Side-chain changes in a minibinder for a Burkholderiales protein-tyrosine-phosphatase

The target was a protein-tyrosine-phosphatase from Burkholderiales, or possibly one domain of it: MIKVLFVCTGNICRSPTAEAIFRKKVAEAKLDDVIFSDSAATSGHHVGETPDVRAQLACRKRGLDIKEHRAREIAPEDFAKFDLILVMDWENLTDLQHRSPPQFKHKIHLLMRYANDYDAAVVPDPYYGLNEGFNQVLDYCTDACGGLLETLERKARMMQKSLQATKAAG

The starting binder had 84 residues: MEEARRRFLRFLDTVEMTGEERREFEEMFRTQLEQFEHMEKSLKTSDYHMWDEGLEAKDERELESLLQTAQALALRLLAENRAQ

Predicted structure:
């Protein structure tokens, strides 16, 4: 199983949105048996909170529902558990690089690396901006999650075939 | 990398600061560039590697963003130093 963790500062705006988008794309591709995703925060300030209501509204307009999500802080175990840890901006990257055991630092990258349409390296924090910032999060994350799935698809399809062959043999 | 470092040093030349502040910002950016280089090399050898087409453009996009972020951070820290 390929495991992807989306990380932002609070886990109430950007990373729950990315997780919801990616999960929907994975399900549409019928790869949800071999691709797992989750999201977490670099900060503990919002632990247990639901997503920002502006993020929830923007997601709902796009057919995404994140209202059941509860914020959590990244745990030491996450660095070993996940294959890819995708951060929203340079501050998130620096934080996780500092916290990660050396052998897992190679897993941490910017989400927007996978974007093909938007010429941006980061997903800006929408918290202090207008409602357009939350639509920008959706647009950027939709682009990047599409490219991410495209990148993972060949490996994911091979894992899926191998899993089905093992089950048939058993 | 060398060109991003030279651009950052030229940026520092345009801003009033102490010699100690300048050394701190130079070291800060040097460390960030080393982390960036390590990160990009590790991705290129991973199972989650993007196609080589456009890889240079993505590297350049990230490096430009890093440079702009470092410049903004330096200005913010200088403003905080002056407010004390």
């Amino acid at each position: 199983m390929i495991k992807v963790l989306f990380v932002c500062t609070g886990n109430i705006c950007r990373s729950p949105t990315a997780e919801a988008i990616f999960r929907k794309k994975v399900a549409e591709a019928k790869l949800d048996d071999v691709i797992f995703s989750d999201s977490a925060a670099t900060s503990g300030h919002h632990v247990g909170e639901t997503p920002d209501v502006r993020a929830q509204l923007a997601c709902r307009k796009r057919g995404l529902d994140i209202k059941e999500h509860r914020a959590r802080e990244i745990a030491p175990e996450d660095f070993a558990k996940f294959d890819l840890i995708l951060v929203m901006d340079w501050e998130n990257l620096t934080d996780l690089q500092h916290r990660s055991p050396p052998q897992f630092k190679h897993k941490i990258h910017l989400l927007m690396r996978y974007a093909n349409d938007y010429d941006a390296a980061v997903v800006p924090d929408p918290y202090y901006g207008l409602n357009e910032g939350f639509n920008q999060v959706l647009d950027y994350c939709t682009d990047a999650c599409g490219g991410l799935l495209e990148t993972l698809e060949r490996k994911a399809r091979m894992m899926q075939k191998s899993l089905q062959a093992t089950k048939a043999a058993g | 990398m060398e060109e991003a470092r030279r651009r950052f040093l030229r940026f520092l030349d345009t801003v009033e600061m102490t010699g100690e502040e300048r050394r701190e910002f130079e070291e800060m950016f040097r460390t960030q560039l080393e982390q960036f280089e390590h990160m990009e090399k590790s991705l290129k050898t991973s199972d989650y590697h993007m196609w080589d087409e456009g890889l240079e453009a993505k590297d350049e996009r990230e490096l430009e963003s890093l440079l702009q972020t470092a410049q903004a951070l330096a200005l913010r820290l200088l403003a905080e130093n002056r407010a004390q």

The site included target helix residues W90, L93, H106, R113, Y114 and K155, strand residues around H109, and the loop from A115 to V122. The binder faced it with helices 2 and 3 and their connecting loop. All structures and binding outcomes here were computed rather than measured. Each round tested a mutation on the working design, meaning the best variant up to that point.

The first round tested E62Q in binder helix 3, where E62 lay against target W90, L110 and R113 and formed a salt bridge with that arginine. Predicted binding got much worse, and E62 stayed. Q62 hydrogen-bonded to R113, but the salt bridge was gone, and binder R61 lost bonds to the target backbone. The negative charge probably helped seat this stretch of helix.

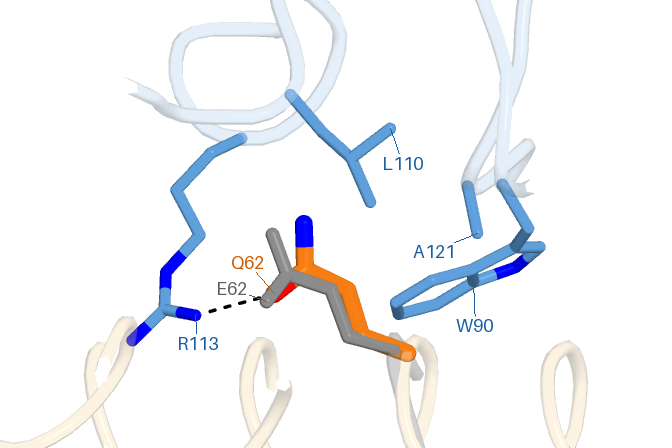
E62Q beside target W90, L110, R113 and A121, with the old side chain gray, the new one orange and target residues blue. These views use one predicted model apiece and draw its polar contacts as dashes; a bond that most other predictions lack is treated as absent in the text.

Next came R61E. Binder R61 hydrogen-bonded to the backbone of target M112, A115, Y118 and A120, and rested against D119. The computed outcome was a steep decline in binding, so R61 was kept. The variant could not be placed reliably, but glutamate cannot donate hydrogen bonds to backbone carbonyls and may also have been repelled by D119.

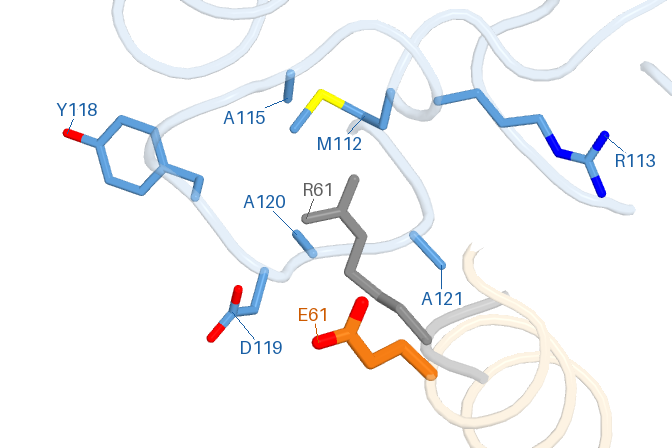
R61E with target M112, A115, Y118, D119 and A120.

L66F changed a helix 3 leucine that leaned on target W90. So edited, the binder was predicted to bind far less strongly, and the mutation was dropped. No trustworthy arrangement of the complex emerged. Perhaps the rigid phenyl ring did not fit the space beside the tryptophan.

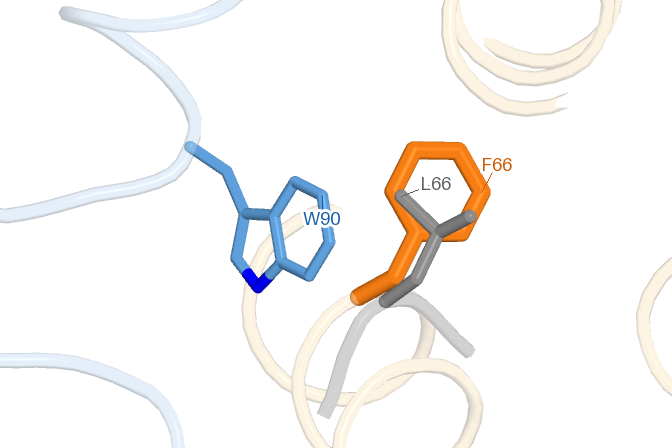
L66F next to target W90.

In binder helix 2, M39N replaced a methionine touching target L93 and H109. With it, modelled binding weakened greatly, and M39 remained. The new contacts were too uncertain to read, though a short, polar amide plausibly made a poor substitute for a flexible, nonpolar chain against L93.

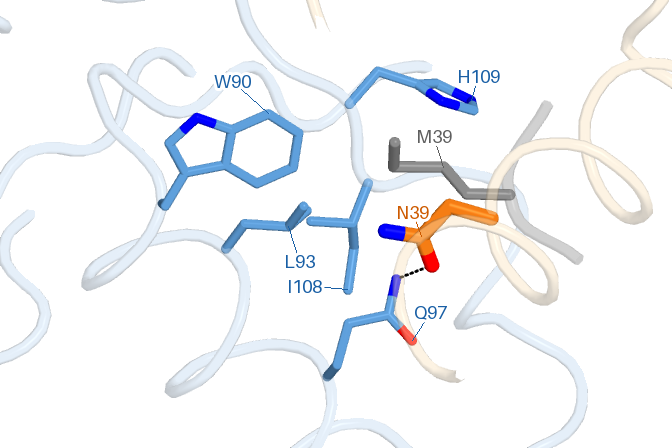
M39N among target W90, L93, Q97 and H109.

One turn along, S42N altered a serine set against target H106. Predicted engagement of the target waned sharply, so serine was retained. This variant also had no dependable placement, leaving crowding by the larger asparagine as only a conjecture.

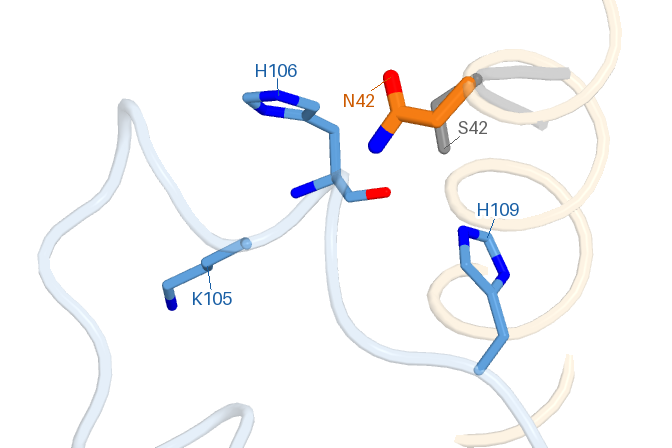
S42N, overlaid on the earlier design's pose, near target K105, H106 and H109.

H49Y lay in the binder's connecting loop, where H49 only grazed target T151. Relative to the working design, the variant was expected to bind better, and H49Y was carried forward. Y49 made a hydrogen bond to target R113, suggesting that the longer side chain reached a partner that histidine had missed.

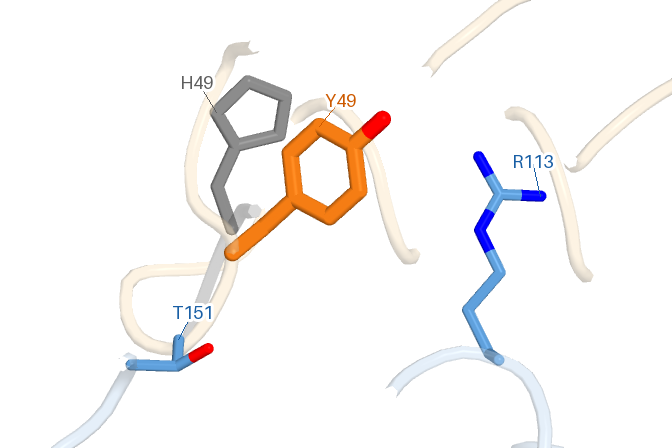
H49Y with target R113 and T151.

The next round tried L43S in helix 2, where leucine nestled against target H109 and R113. Predicted binding got worse, and L43 stayed. S43 scarcely reached either residue, and binder Y48, M50 and K58 also lost contacts. The leucine's nonpolar bulk may have supported the surrounding interface.

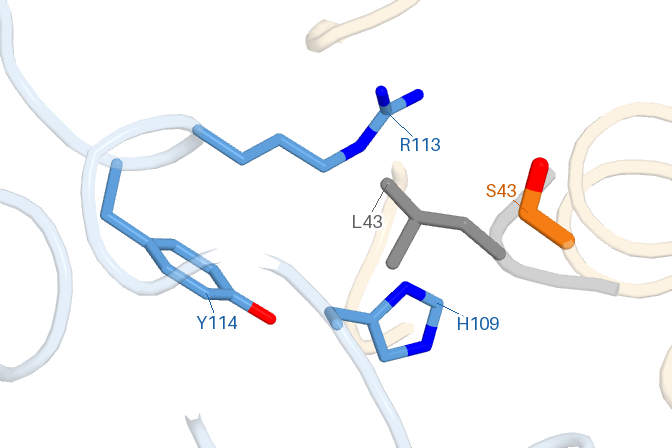
L43S near target H109, R113 and Y114.

L66K put a lysine in place of the binder leucine lying on target W90. The result was a decline in computed binding, and the mutation was set aside. K66 still touched W90, so the contacts alone did not explain the loss. Taken with L66F, it suggested that both leucine's shape and its nonpolar character mattered.

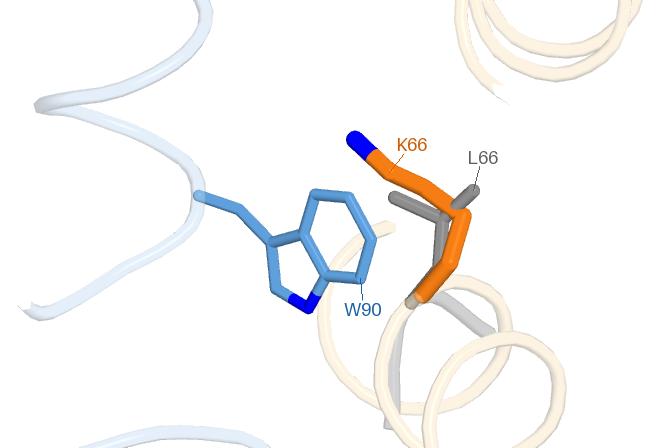
L66K beside target W90.

Y48F removed the hydroxyl from a binder loop tyrosine surrounded by target I2, D83, L84, L152 and K155. The edited binder was predicted to bind about as strongly, and Y48 was left in place. F48 kept most of those neighbors, and its backbone still hydrogen-bonded to target Y114. The ring apparently mattered more than the hydroxyl.

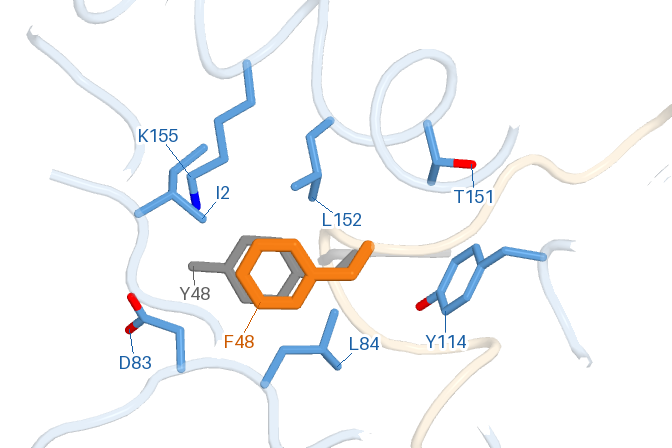
Y48F among target I2, D83, L84, Y114, L152 and K155.

L43H offered an imidazole ring where the binder's leucine met target H109 and R113. With this mutation, predicted binding weakened, and it was not kept. H43 touched target H106 and H109 and hydrogen-bonded to the backbone of I108, but no longer met R113. Binder W51 gained contacts, while M39 lost packing and D47 lost its salt bridge. The new bonds evidently did not repay the rearrangement.

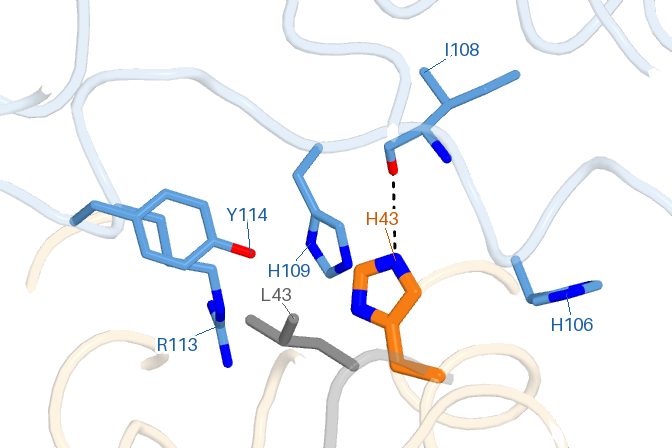
L43H with target H106, I108, H109 and R113.

L43V exchanged the same leucine, lying on target H109 and R113, for another aliphatic residue. Modelled engagement waned, and leucine again stayed. V43 held on to H109 but not R113, and contacts shifted at binder M39, S42, S46 and Y48. Being nonpolar seemed insufficient, since valine, like serine and histidine, failed to reproduce leucine's fit against R113.

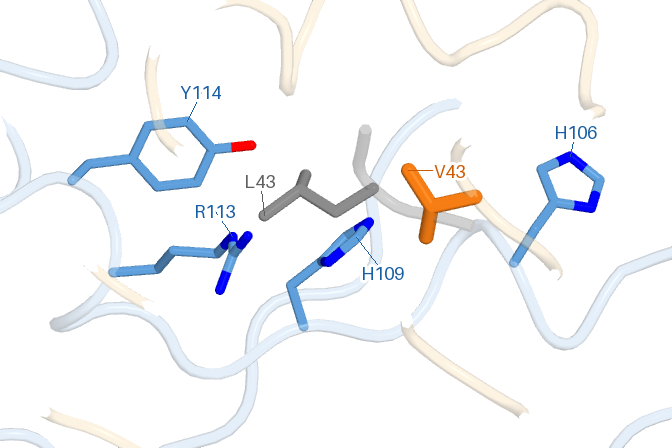
L43V near target H106, H109 and R113.

In helix 3, T69Y replaced a threonine in contact with target W90. Compared with the working design, the variant was predicted to bind better, and T69Y joined H49Y. Y69 also lay against W90, and binder S65 gained packing there, although M39 lost contact with W90 and H109. A broad aromatic ring probably covered the tryptophan better than threonine had.

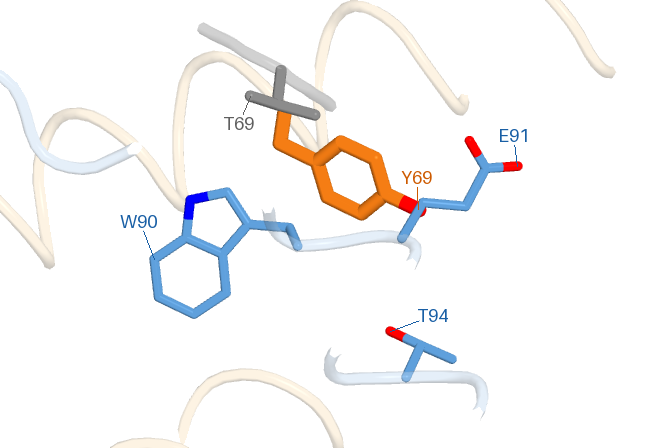
T69Y beside target W90, E91 and T94.

Y69F then took the hydroxyl from that new tyrosine on target W90. Predicted binding stayed about where it was, and the working design kept Y69. F69 touched target W90 and E91, consistent with the ring supplying the benefit at this position.

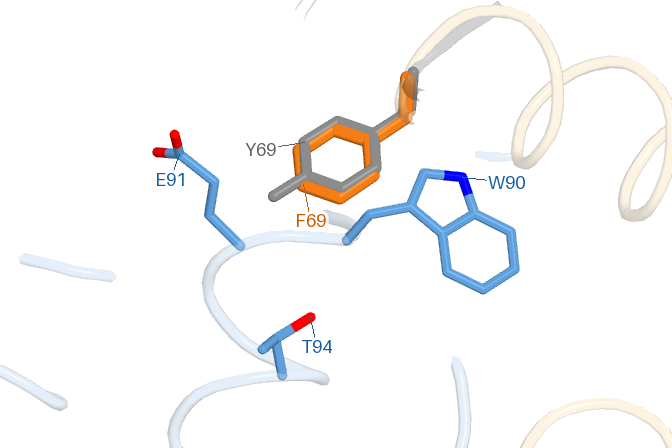
Y69F beside target W90, E91 and T94.

K58D reversed a charge in helix 3. Binder K58 lay along target R113 and hydrogen-bonded to its backbone and to N116. The outcome was a large drop in computed binding, so K58 remained. D58 made only glancing contact with R113, and binder R61 lost bonds to the backbone of target A115 and A120. Aspartate presumably lacked both the reach and the donor group needed here.

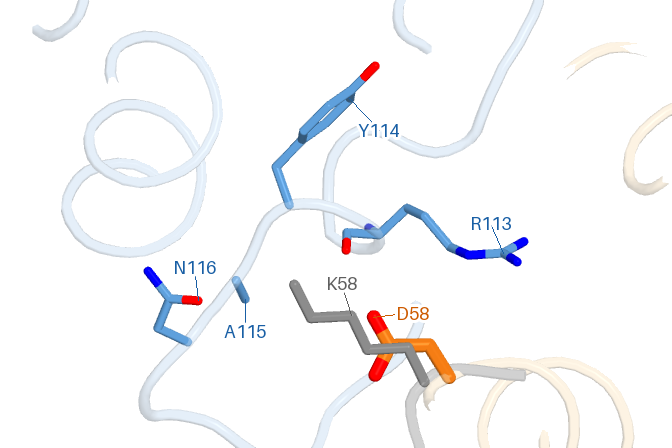
K58D with target R113, A115 and N116.

L66G substituted glycine for the binder leucine resting on target W90. This binder was expected to bind less strongly, and the mutation was discarded. G66 hardly met W90. Lost packing was the likely cause, and glycine may also have loosened the helix.

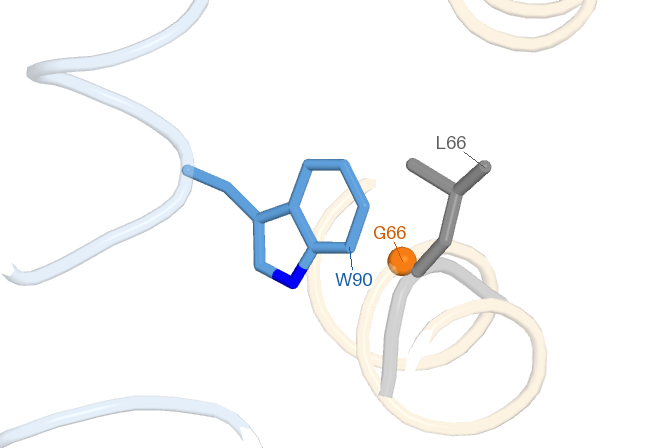
L66G next to target W90.

In the binder loop, D47Q neutralized an aspartate that formed a salt bridge with target K155. With it, predicted binding held roughly steady, and D47 was retained. Q47 hydrogen-bonded to K155, while binder M39 regained contact with target W90 and H109. Either the salt bridge contributed little or these contacts made up for it.

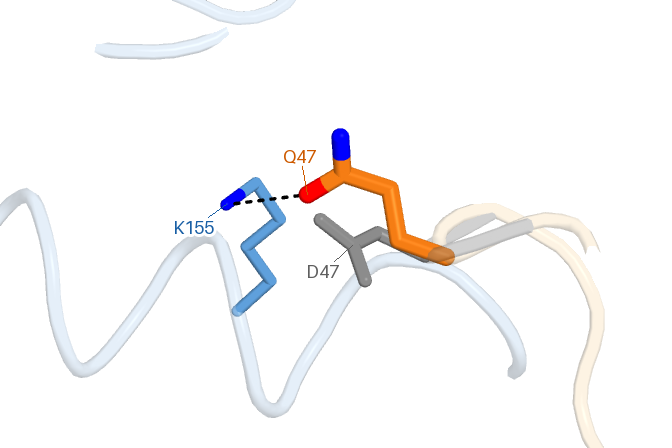
D47Q beside target K155.

L55S changed a helix 3 leucine that merely brushed target R113. Predicted engagement intensified, and L55S entered the working design. The backbone of S55 hydrogen-bonded to R113. Binder Y49 gained packing on R113 as E62 lost it, K58 bonded to the backbone of target A115, and R61 formed a salt bridge with target D119. The smaller residue may have let this end of the helix settle more favorably.

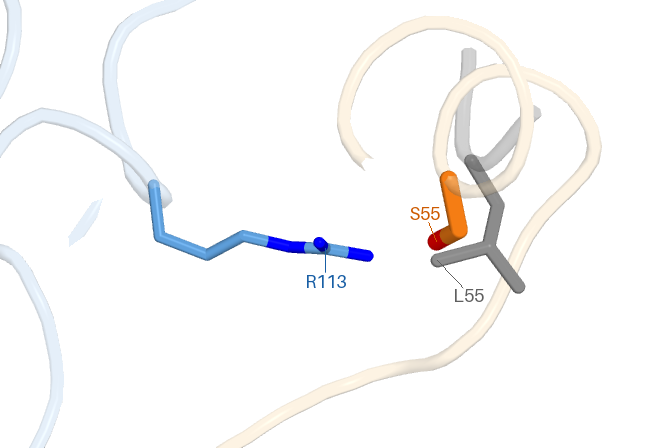
L55S next to target R113.

L43S was then retested with T69Y and L55S present, the leucine still lying against target H109 and R113. Relative to the working design, it was predicted to bind worse, and L43 stayed. Serine once more only skimmed both residues, suggesting that gains elsewhere had not made the leucine's packing dispensable.

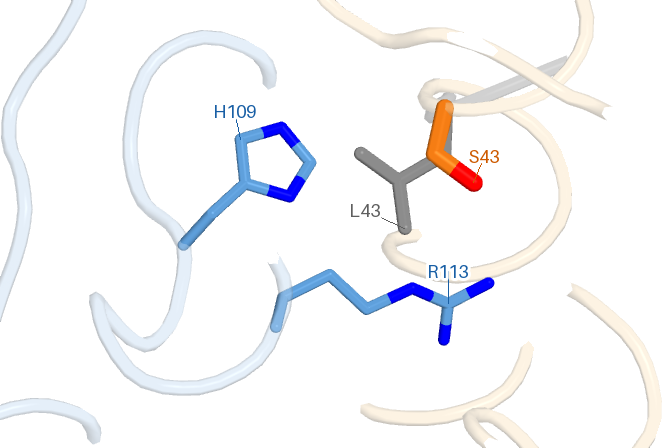
L43S with target H109 and R113.

The best design overall was H49Y/L55S/T69Y, predicted to bind far better than the start and modelled with a confident interface: MEEARRRFLRFLDTVEMTGEERREFEEMFRTQLEQFEHMEKSLKTSDYYMWDEGSEAKDERELESLLQYAQALALRLLAENRAQ

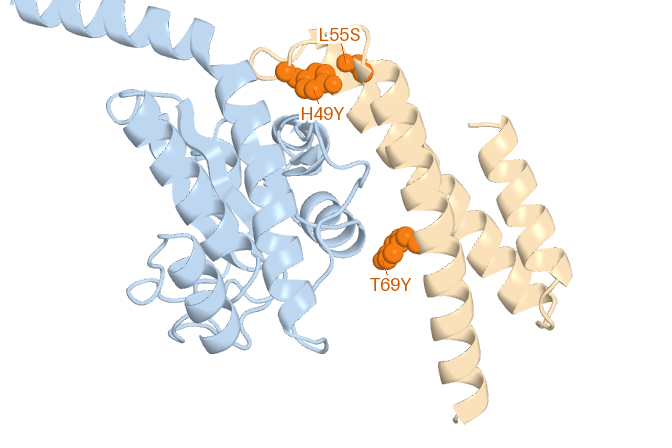
The final complex, with the target pale blue, the binder pale orange and the side chains of H49Y/L55S/T69Y as orange spheres.

For this target, the predictions favored a binder that surrounded R113 and supplied hydrogen-bond donors to the nearby backbone. On the binder, that meant a negative charge at E62, long basic side chains at K58 and R61, tyrosine at 49 and a small serine at 55. Binder D59 also paired with R113 but was never varied. Target W90 was best served by leucine at binder position 66 and an aromatic ring at 69, while the surface around target L93, H106 and H109 favored binder M39, S42 and L43.

The predictions tolerated tyrosine or phenylalanine at binder positions 48 and 69, and glutamine at 47. They argued most strongly against reversing the charge at 58 or 61, neutralizing 62, or placing asparagine at 39 or 42 or phenylalanine at 66. Every replacement tried for L43 or L66 lowered predicted binding.